The target is the ribosomal processing cysteine protease Prp from Mesoaciditogaceae, or possibly one domain of it: MTRCDFFLESGEYIGFKISGHVGLGVKGKDLVCASVSALSQSTLIGLNEVLKMDIDYKIEDGMIECHLKESNECAQKIVSTLHRTLDQLSKQYPKNVSVFGTEVKR

The starting binder is a nanobody, numbered sequentially along its chain: QVQLQESGGGLVQAGSSLRLACAATGSIRSFRSLGWYRQAPGKQRGMVAIINNNDITIYADSVKGRFTISRDNAKNTVYLQMNSLKPEDTATYYCHALRYRLPPRPGAFDVYWGQGTQVTVSS

Predicted starting complex, target first:
Amino acid sequence: MTRCDFFLESGEYIGFKISGHVGLGVKGKDLVCASVSALSQSTLIGLNEVLKMDIDYKIEDGMIECHLKESNECAQKIVSTLHRTLDQLSKQYPKNVSVFGTEVKR
Amino acid sequence: QVQLQESGGGLVQAGSSLRLACAATGSIRSFRSLGWYRQAPGKQRGMVAIINNNDITIYADSVKGRFTISRDNAKNTVYLQMNSLKPEDTATYYCHALRYRLPPRPGAFDVYWGQGTQVTVSS
Repeated sequence: MTRCDFFLESGEYIGFKISGHVGLGVKGKDLVCASVSALSQSTLIGLNEVLKMDIDYKIEDGMIECHLKESNECAQKIVSTLHRTLDQLSKQYPKNVSVFGTEVKR
Repeated sequence: QVQLQESGGGLVQAGSSLRLACAATGSIRSFRSLGWYRQAPGKQRGMVAIINNNDITIYADSVKGRFTISRDNAKNTVYLQMNSLKPEDTATYYCHALRYRLPPRPGAFDVYWGQGTQVTVSS
């Protein structure tokens, strides 16, 4: 199960974390893992390399975590694209992907 | 237009159970995320439980095994079953919902909070 957590403050993204068991064993699971990995990496590239934002991120075995130090409209659109795309993927593969939005205080 | 209203709070003794309910004025199927948060005096509001569109749940560590979130789409209601209550569970409990904003409005989410219901657990 790949778990996708999106962290919000008053409805705006402040970070996300994608983690869990991915891409091992069954053929269908490999495709889902590759899709989640590609989408997550594309999002980090958009934030860091394209927008030139100063973000905190970690990439470890089975885990990608990102924290936004600042907010702007373009960053919100990029993270929202990831979130909504993963939502659609979770509807297609509900046993493989779960997505949560959590309100936090900064 | 959407409103959330909590009910079921009260004063109970430690070890007791309570069931909170949060009624919505619209379909709860439209919400991306439904949950319960709580705030004790002098503390920040924190997550208690969240249920997603696929009925998968997450809980704060302090309530795992004691609390259960659920929903009834026909009644447009989300519940929090609270068992084995402790004095540390004393707080105002808030219902929370997120819905994706629809074009043309900017921003990611419409955020909805209830007004809160008090739970007090005496020793």

The site spans two kinds of surface on the target. A strand edge from Ser98 to Glu103, with Arg3, Leu8 and Tyr13 nearby, meets the binder's framework and all three CDR loops. Beside it, a helical face bearing target His83, Arg84 and Asp87 meets CDR1 and CDR3.

All structures and effects here are computed predictions, judged at the interface, and none has been measured. Each mutant is compared with the template, the best design up to that point. Residues belong to the binder unless marked as the target's.

What happens with leucine in place of Asn52 and threonine in place of Ile56? Both original CDR2 residues lie against target Phe100, and Asn52 also hydrogen-bonds to the backbone of target Val99. The mutant ranks far lower, with no reliable binding pose. Leucine's side chain cannot make that bond and threonine offers less hydrophobic surface, so either could be responsible.

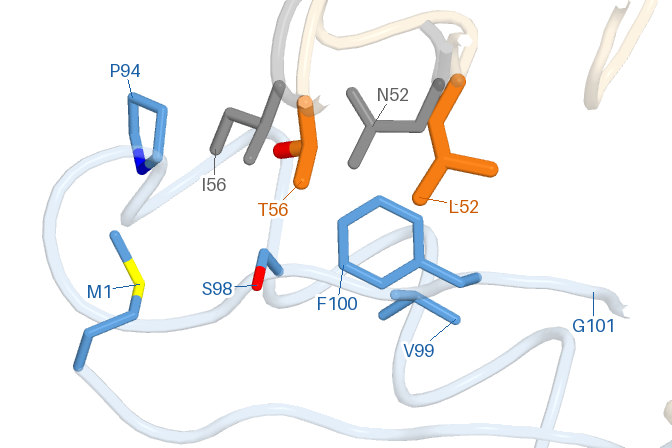
Leu52 and Thr56 are overlaid on the template's pose near target Val99 and Phe100, with old side chains gray, new ones orange and target residues blue. Only one of the repeated predictions is pictured each time, with dashes for its possible hydrogen bonds; the text counts only contacts that most of the models share.

How does the binder fare with leucine in place of Ile56 and isoleucine in place of Leu98? Ile56 rests on target Phe100, and Leu98 on target Leu8 and Gly101. The predicted effect is strongly negative, and the binder's placement becomes uncertain. These replacements only move a branch point, so shape may matter at one or both positions.

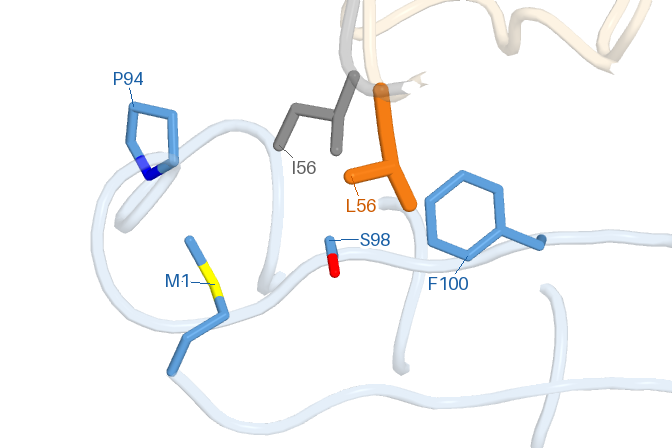
Leu56 is overlaid on the template's pose near target Phe100.

What about leucine in place of Ala108 and threonine in place of Val111? In CDR3, Ala108 touches target Tyr13, while Val111 only grazes target Ser10 and Gly11. This mutant ranks much lower and has no dependable pose. Leucine may be too bulky for the space alanine occupies, though threonine's part is unknown.

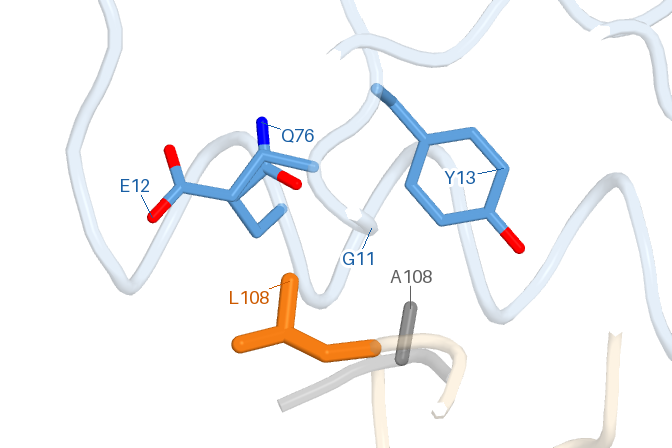
Leu108 is shown with target Tyr13 and Gln76.

What follows from threonine in place of Asn52 and alanine in place of Phe109? Asn52 bonds to the target's strand edge, and Phe109 covers target Leu8, Gly11, Tyr13 and His83. The predicted effect is negative and large, leaving the complex poorly defined. Threonine may not reach the strand, and alanine would leave a largely hydrophobic patch bare.

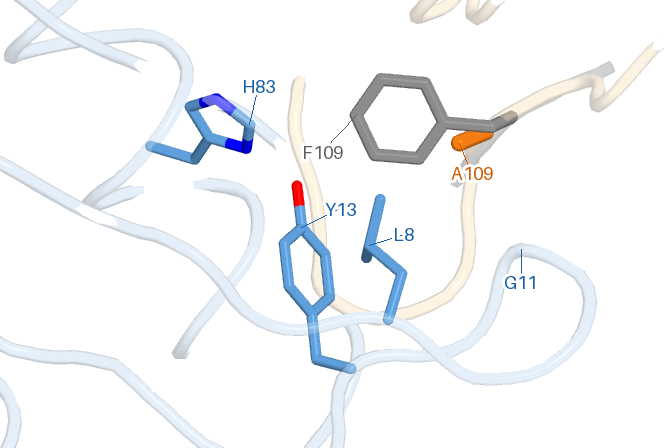
Ala109 is overlaid on the template's pose near target Leu8, Tyr13 and His83.

How does CDR2 respond to threonine in place of Asn54 and tryptophan in place of Ile56? Asn54 brushes target Ser90 and Pro94, and Ile56 meets target Phe100. The mutant falls far below the template, without a trustworthy pose. Crowding by the large indole ring is one possible cause.

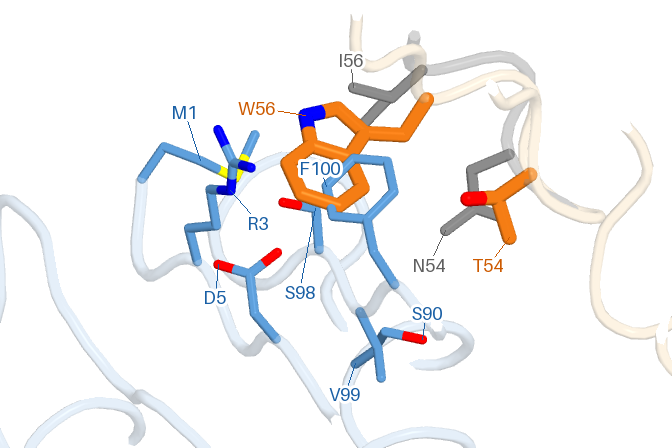
Thr54 and Trp56 are overlaid on the template's pose near target Ser90 and Phe100.

What comes of lysine in place of Tyr100 and methionine in place of Phe109? Tyr100 lies along target His83, Arg84 and Asp87, hydrogen-bonding to the histidine and the aspartate, while Phe109 fills the patch by target Leu8 and Tyr13. The ranking is far lower, and no convincing complex emerges. Lysine could pair with the aspartate, but probably cannot reproduce tyrosine's flat ring and precisely placed hydroxyl.

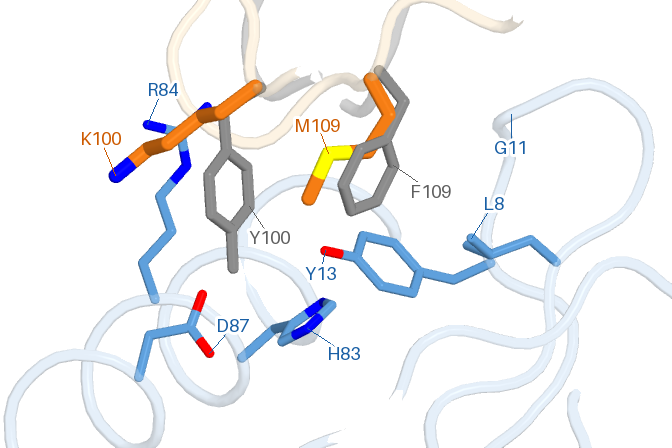
Lys100 and Met109 are overlaid on the template's pose near target Tyr13, His83 and Asp87.

What is the effect of glutamate in place of Ser33 and aspartate in place of Leu98? Ser33 hydrogen-bonds to the backbone of target Gly101, and Leu98 contacts that glycine and target Leu8. The predicted effect is sharply negative, with the pose left in doubt. Burying charge against a hydrophobic surface is costly, and nearby target Glu103 may also repel the new acids.

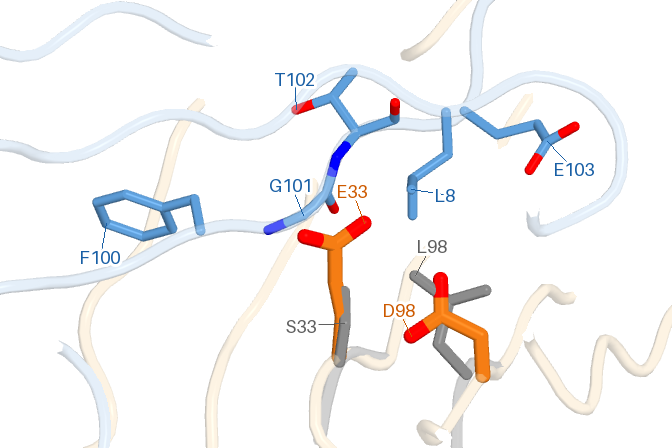
Glu33 and Asp98 are overlaid on the template's pose near target Leu8, Gly101 and Glu103.

Where does a mutant with methionine in place of Ile56 and arginine in place of Tyr100 stand? The old residues contact target Phe100 and the target's helical face, respectively. It ranks much lower and cannot be placed with confidence. Both replacements are more flexible than the originals, and arginine would bring positive charge close to target Arg84, either of which might contribute.

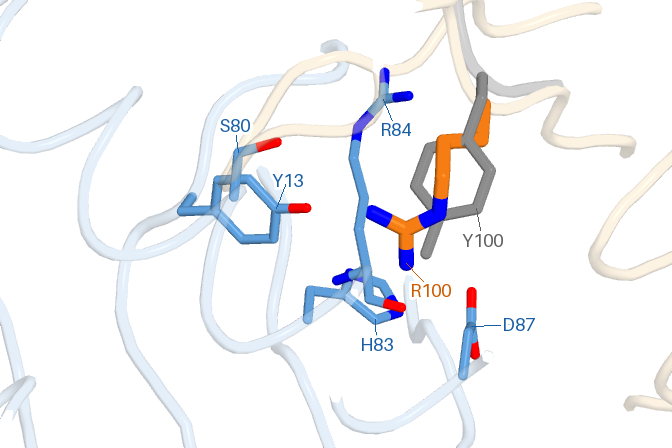
Arg100 is overlaid on the template's pose near target His83, Arg84 and Asp87.

What happens with glutamine in place of Asn54 and tyrosine in place of Thr57? Asn54 skims target Ser90 and Pro94, and Thr57 skims target Phe100. The predicted effect is heavily negative, again without a settled pose. Such light contacts do not explain so large a loss; perhaps the starting pose is marginal and easily upset.

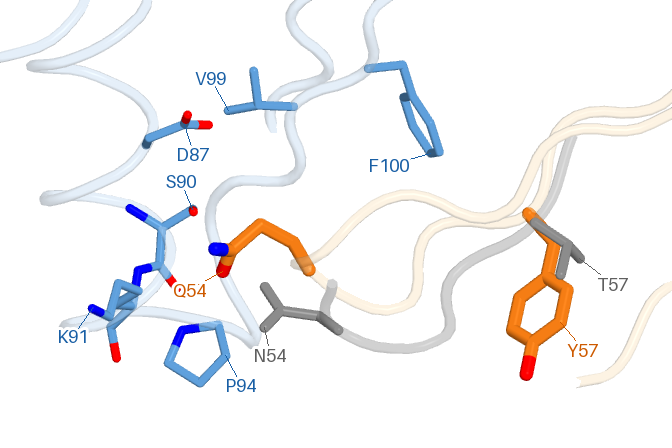
Gln54 and Tyr57 are overlaid on the template's pose near target Ser90, Pro94 and Phe100.

How does CDR3 take tryptophan in place of Tyr100 and tyrosine in place of Ala108? Tyr100 bonds to target His83 and Asp87, and Ala108 sits against target Tyr13. The mutant ranks far lower, and its position on the target is unresolved. Tryptophan lacks the hydroxyl, and either larger side chain may crowd the loop off the helix.

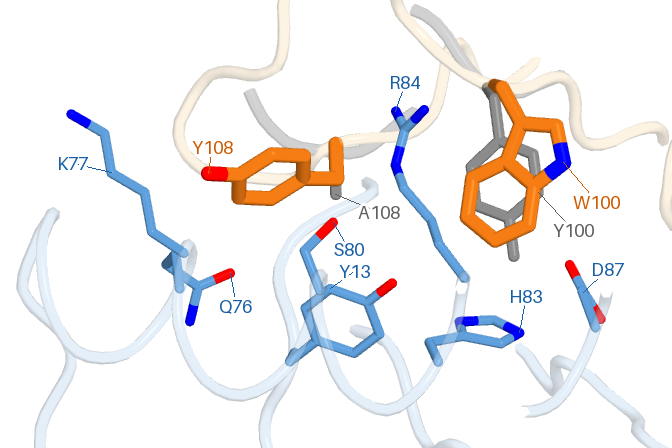
Trp100 and Tyr108 are overlaid on the template's pose near target Tyr13, His83 and Asp87.

What results from glutamate in place of Arg32 and isoleucine in place of Phe109? Arg32, in CDR1, forms a salt bridge with target Asp87, and Phe109 contacts target Leu8, Gly11, Tyr13 and His83. The predicted effect is strongly positive, and this mutant becomes the template.

Locally, the contacts do not explain the gain: Glu32 puts a like charge near target Asp87, and Ile109 keeps only target Leu8 and Tyr13. Elsewhere, however, Asn53 gains a hydrogen bond to target Asp87, Asn54 gains one to target Ser90, and Val111 settles against target Gly11. The binder may be seating itself better as a whole, but neither replacement can be credited alone.

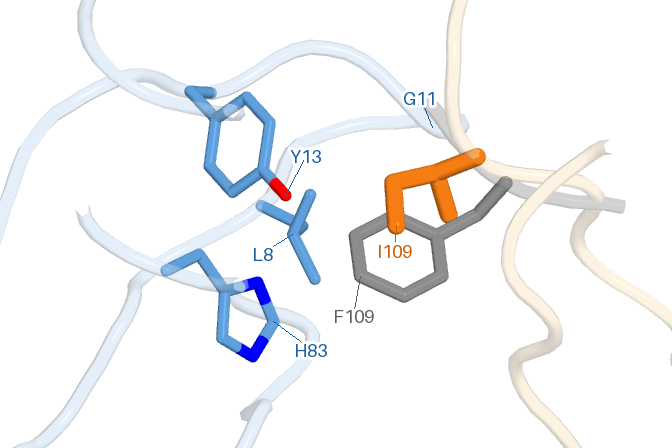
Ile109 is shown with target Leu8, Gly11, Tyr13 and His83.

What about glutamine in place of Leu102 and alanine in place of Val111? Leu102 has no steady contact with the target, and Val111 now rests on target Gly11. The mutant ranks higher, and both replacements pass into the new template. Gln102 just reaches target Arg84, Ala111 grazes target Gly11 and Glu103, and framework Gln44 gains contact with target Lys105. A polar residue may suit the apparently exposed position 102, or a smaller one at 111 may let the framework approach.

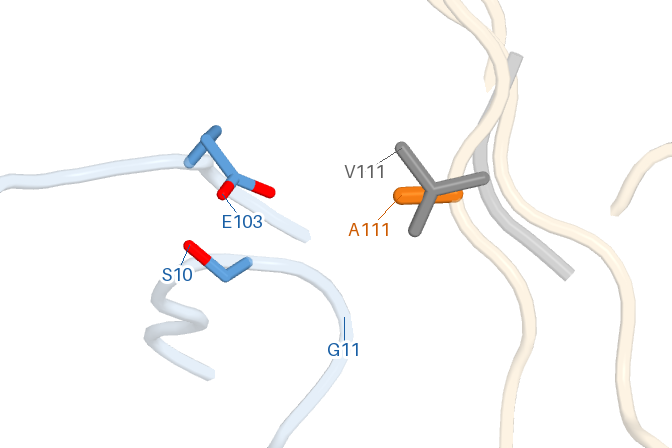
Ala111 is shown with target Ser10, Gly11 and Glu103.

What follows from valine in place of Ile56 and aspartate in place of Gly107? Ile56 contacts target Phe100, and in this template the backbone of Gly107 hydrogen-bonds to target Glu73. The predicted effect is negative. Val56 keeps its contact, while Asp107 touches target Lys77 but sits close to target Glu73, and Ala108 loses its contact with target Gln76. Trading a hydrogen bond for charge repulsion is a likely cause, though the smaller valine may share the cost.

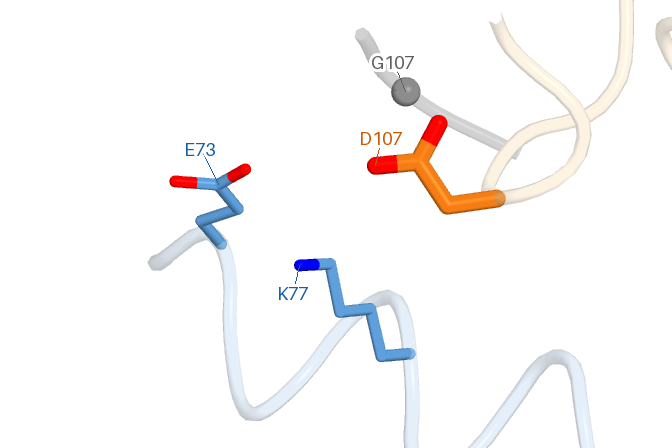
Asp107 is shown with target Glu73 and Lys77, with the template laid onto the mutant's pose.

How does the template respond to leucine in place of Asn52 and aspartate in place of Ala108? Asn52 bonds to target Val99, while Ala108 now touches target Gln76 and bonds through its backbone to target Arg84. The mutant ranks far lower, with no credible pose. Leu52 has now accompanied this result in two settings, which suggests that the bond to the strand matters, although aspartate may also do harm.

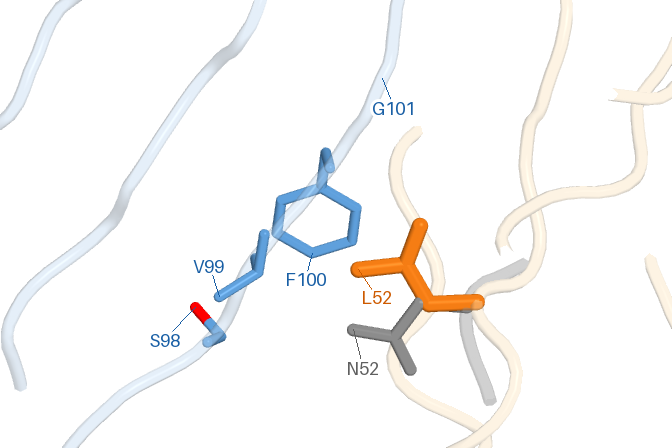
Leu52 is overlaid on the template's pose near target Val99 and Phe100.

What comes of proline in place of Ile58 and arginine in place of Gly107? Ile58 spans target Arg3 and Phe100, and Gly107 bonds to target Glu73. The predicted effect is markedly negative. Pro58 keeps only the phenylalanine, and Arg107 forms a salt bridge with target Glu12 instead of the old bond. Tyr100 loses its bond to target Asp87, and Ala108 leaves target Gln76. The new salt bridge seems not to make up for a looser fit along the helix and strand.

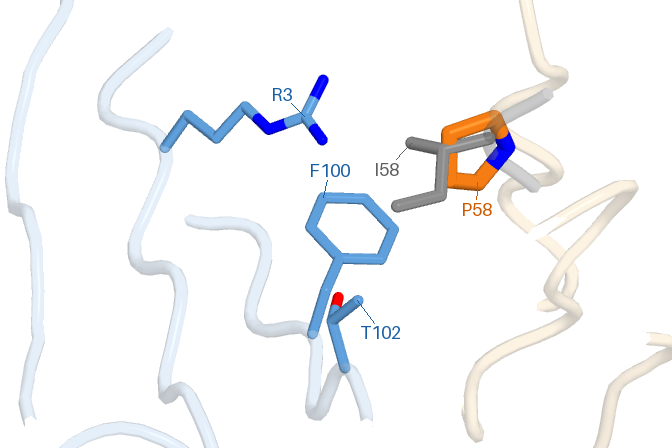
Pro58 is shown with target Arg3, Phe100 and Thr102.

What is the effect of methionine in place of Asn54 and alanine in place of Arg101? Asn54 hydrogen-bonds to the side chain and backbone of target Ser90, and the backbone of Arg101 bonds to target Arg84. The ranking is about level, and the template stays. Met54 leans on target Lys91, Ala101 keeps the backbone bond, and Gly107 loses its bond to target Glu73. New packing may offset the lost bonds, and the contact at 101 appears not to need a long side chain.

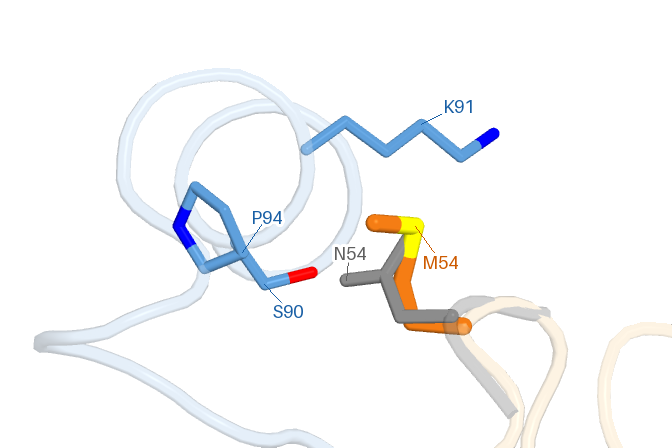
Met54 is shown with target Ser90, Lys91 and Pro94.

Where do glutamine in place of Ser33 and leucine in place of Ile109 lead? Ser33 bonds to target Gly101, and Ile109 covers target Leu8 and Tyr13. The predicted effect is roughly neutral, so neither is carried forward. Gln33 keeps the bond and adds packing, while Leu109 also reaches target His83 and Gly11, forming a backbone bond with the latter. These gains are probably cancelled elsewhere, as Ile50 parts from target Thr102, Tyr100 loses its bond to target His83, and Gly107 loses its bond to target Glu73.

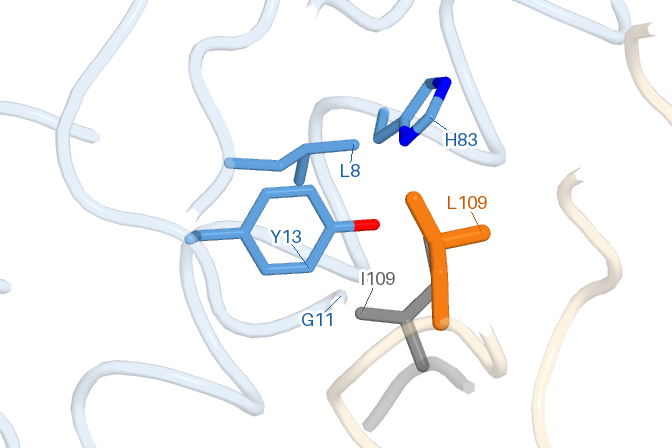
Leu109 is shown with target Leu8, Gly11, Tyr13 and His83.

What happens with aspartate in place of Ala108 and proline in place of Ile109? Ala108 contacts target Gln76 and Arg84, and Ile109 contacts target Leu8 and Tyr13. The mutant ranks much lower. Asp108 makes a salt bridge with target Arg84 and Pro109 keeps both contacts, but Leu98 leaves target Leu8, and the bonds from Tyr100 to target Asp87 and from Gly107 to target Glu73 disappear. The pair likely distorts CDR3.

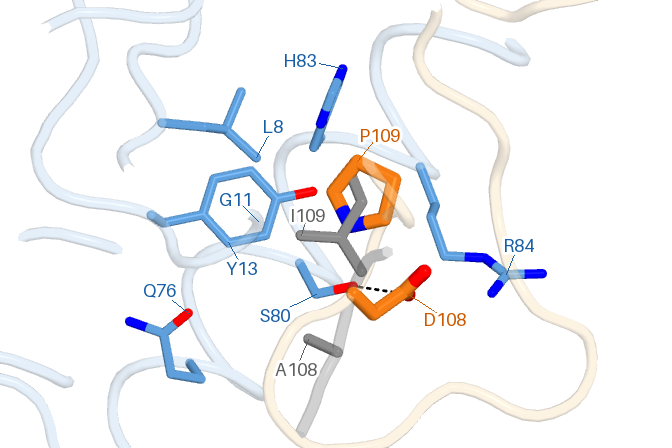
Asp108 and Pro109 are shown with target Leu8, Tyr13, Gln76 and Arg84.

How does the binder fare with isoleucine in place of Asn52 and glutamate in place of Asn54? These asparagines hydrogen-bond to target Val99 and Ser90, respectively. The predicted effect is strongly negative, and no reliable pose is found. Since a mutant carrying Met54 holds its rank, suspicion falls more on losing Asn52, though glutamate's charge may also count.

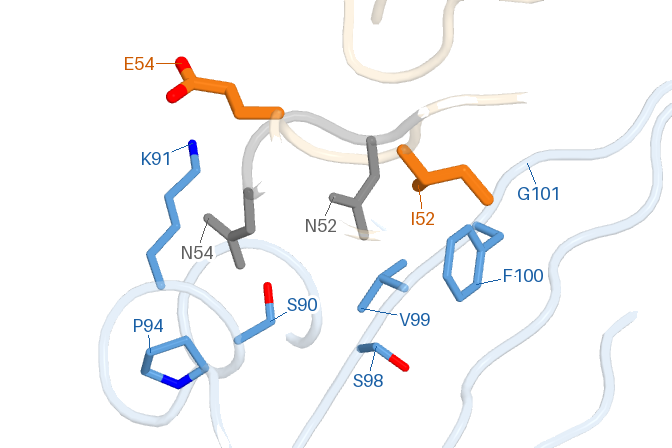
Ile52 and Glu54 are overlaid on the template's pose near target Ser90, Val99 and Phe100.

The best design overall carries Glu32, Gln102, Ile109 and Ala111. It ranks far higher than the start, and its interface is predicted with confidence: QVQLQESGGGLVQAGSSLRLACAATGSIRSFESLGWYRQAPGKQRGMVAIINNNDITIYADSVKGRFTISRDNAKNTVYLQMNSLKPEDTATYYCHALRYRQPPRPGAIDAYWGQGTQVTVSS

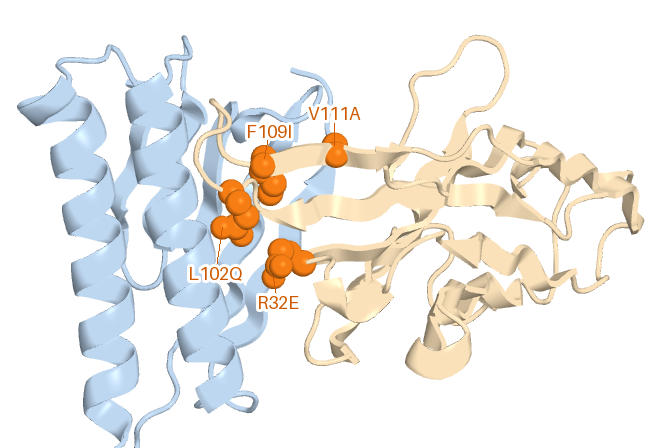
The whole final complex shows the target in pale blue and the binder in pale orange, with side chains that differ from the start as orange spheres.

Because every mutant carries two replacements, the preferences of single positions remain inferences. Along the target's strand edge, the predictions favor side chains that hydrogen-bond to its backbone: Asn52 to target Val99, serine or glutamine at 33 to target Gly101, and Tyr37 to target Glu103. Hydrophobic residues back these up, with Ile56 and Ile58 on target Phe100, and Met47 and Ile50 on target Thr102. The patch around target Leu8 and Tyr13 suits Leu98 and a branched hydrophobic residue, isoleucine or leucine, at 109.

On the helical face, the predictions favor Tyr100, bonded to target His83 and Asp87, and the small Gly107 and Ala108, whose backbones reach target Glu73 and Arg84. Positions 54 and 101 appear more forgiving.

They argue against replacing Asn52, Ile56 or Tyr100, putting charge at 98 or 107, adding bulk or charge at 108, and introducing proline at 58 or 109. Salt bridges alone are a poor guide here: the best design gives one up, while mutants that gain one but lose Tyr100's bond to target Asp87 rank far lower.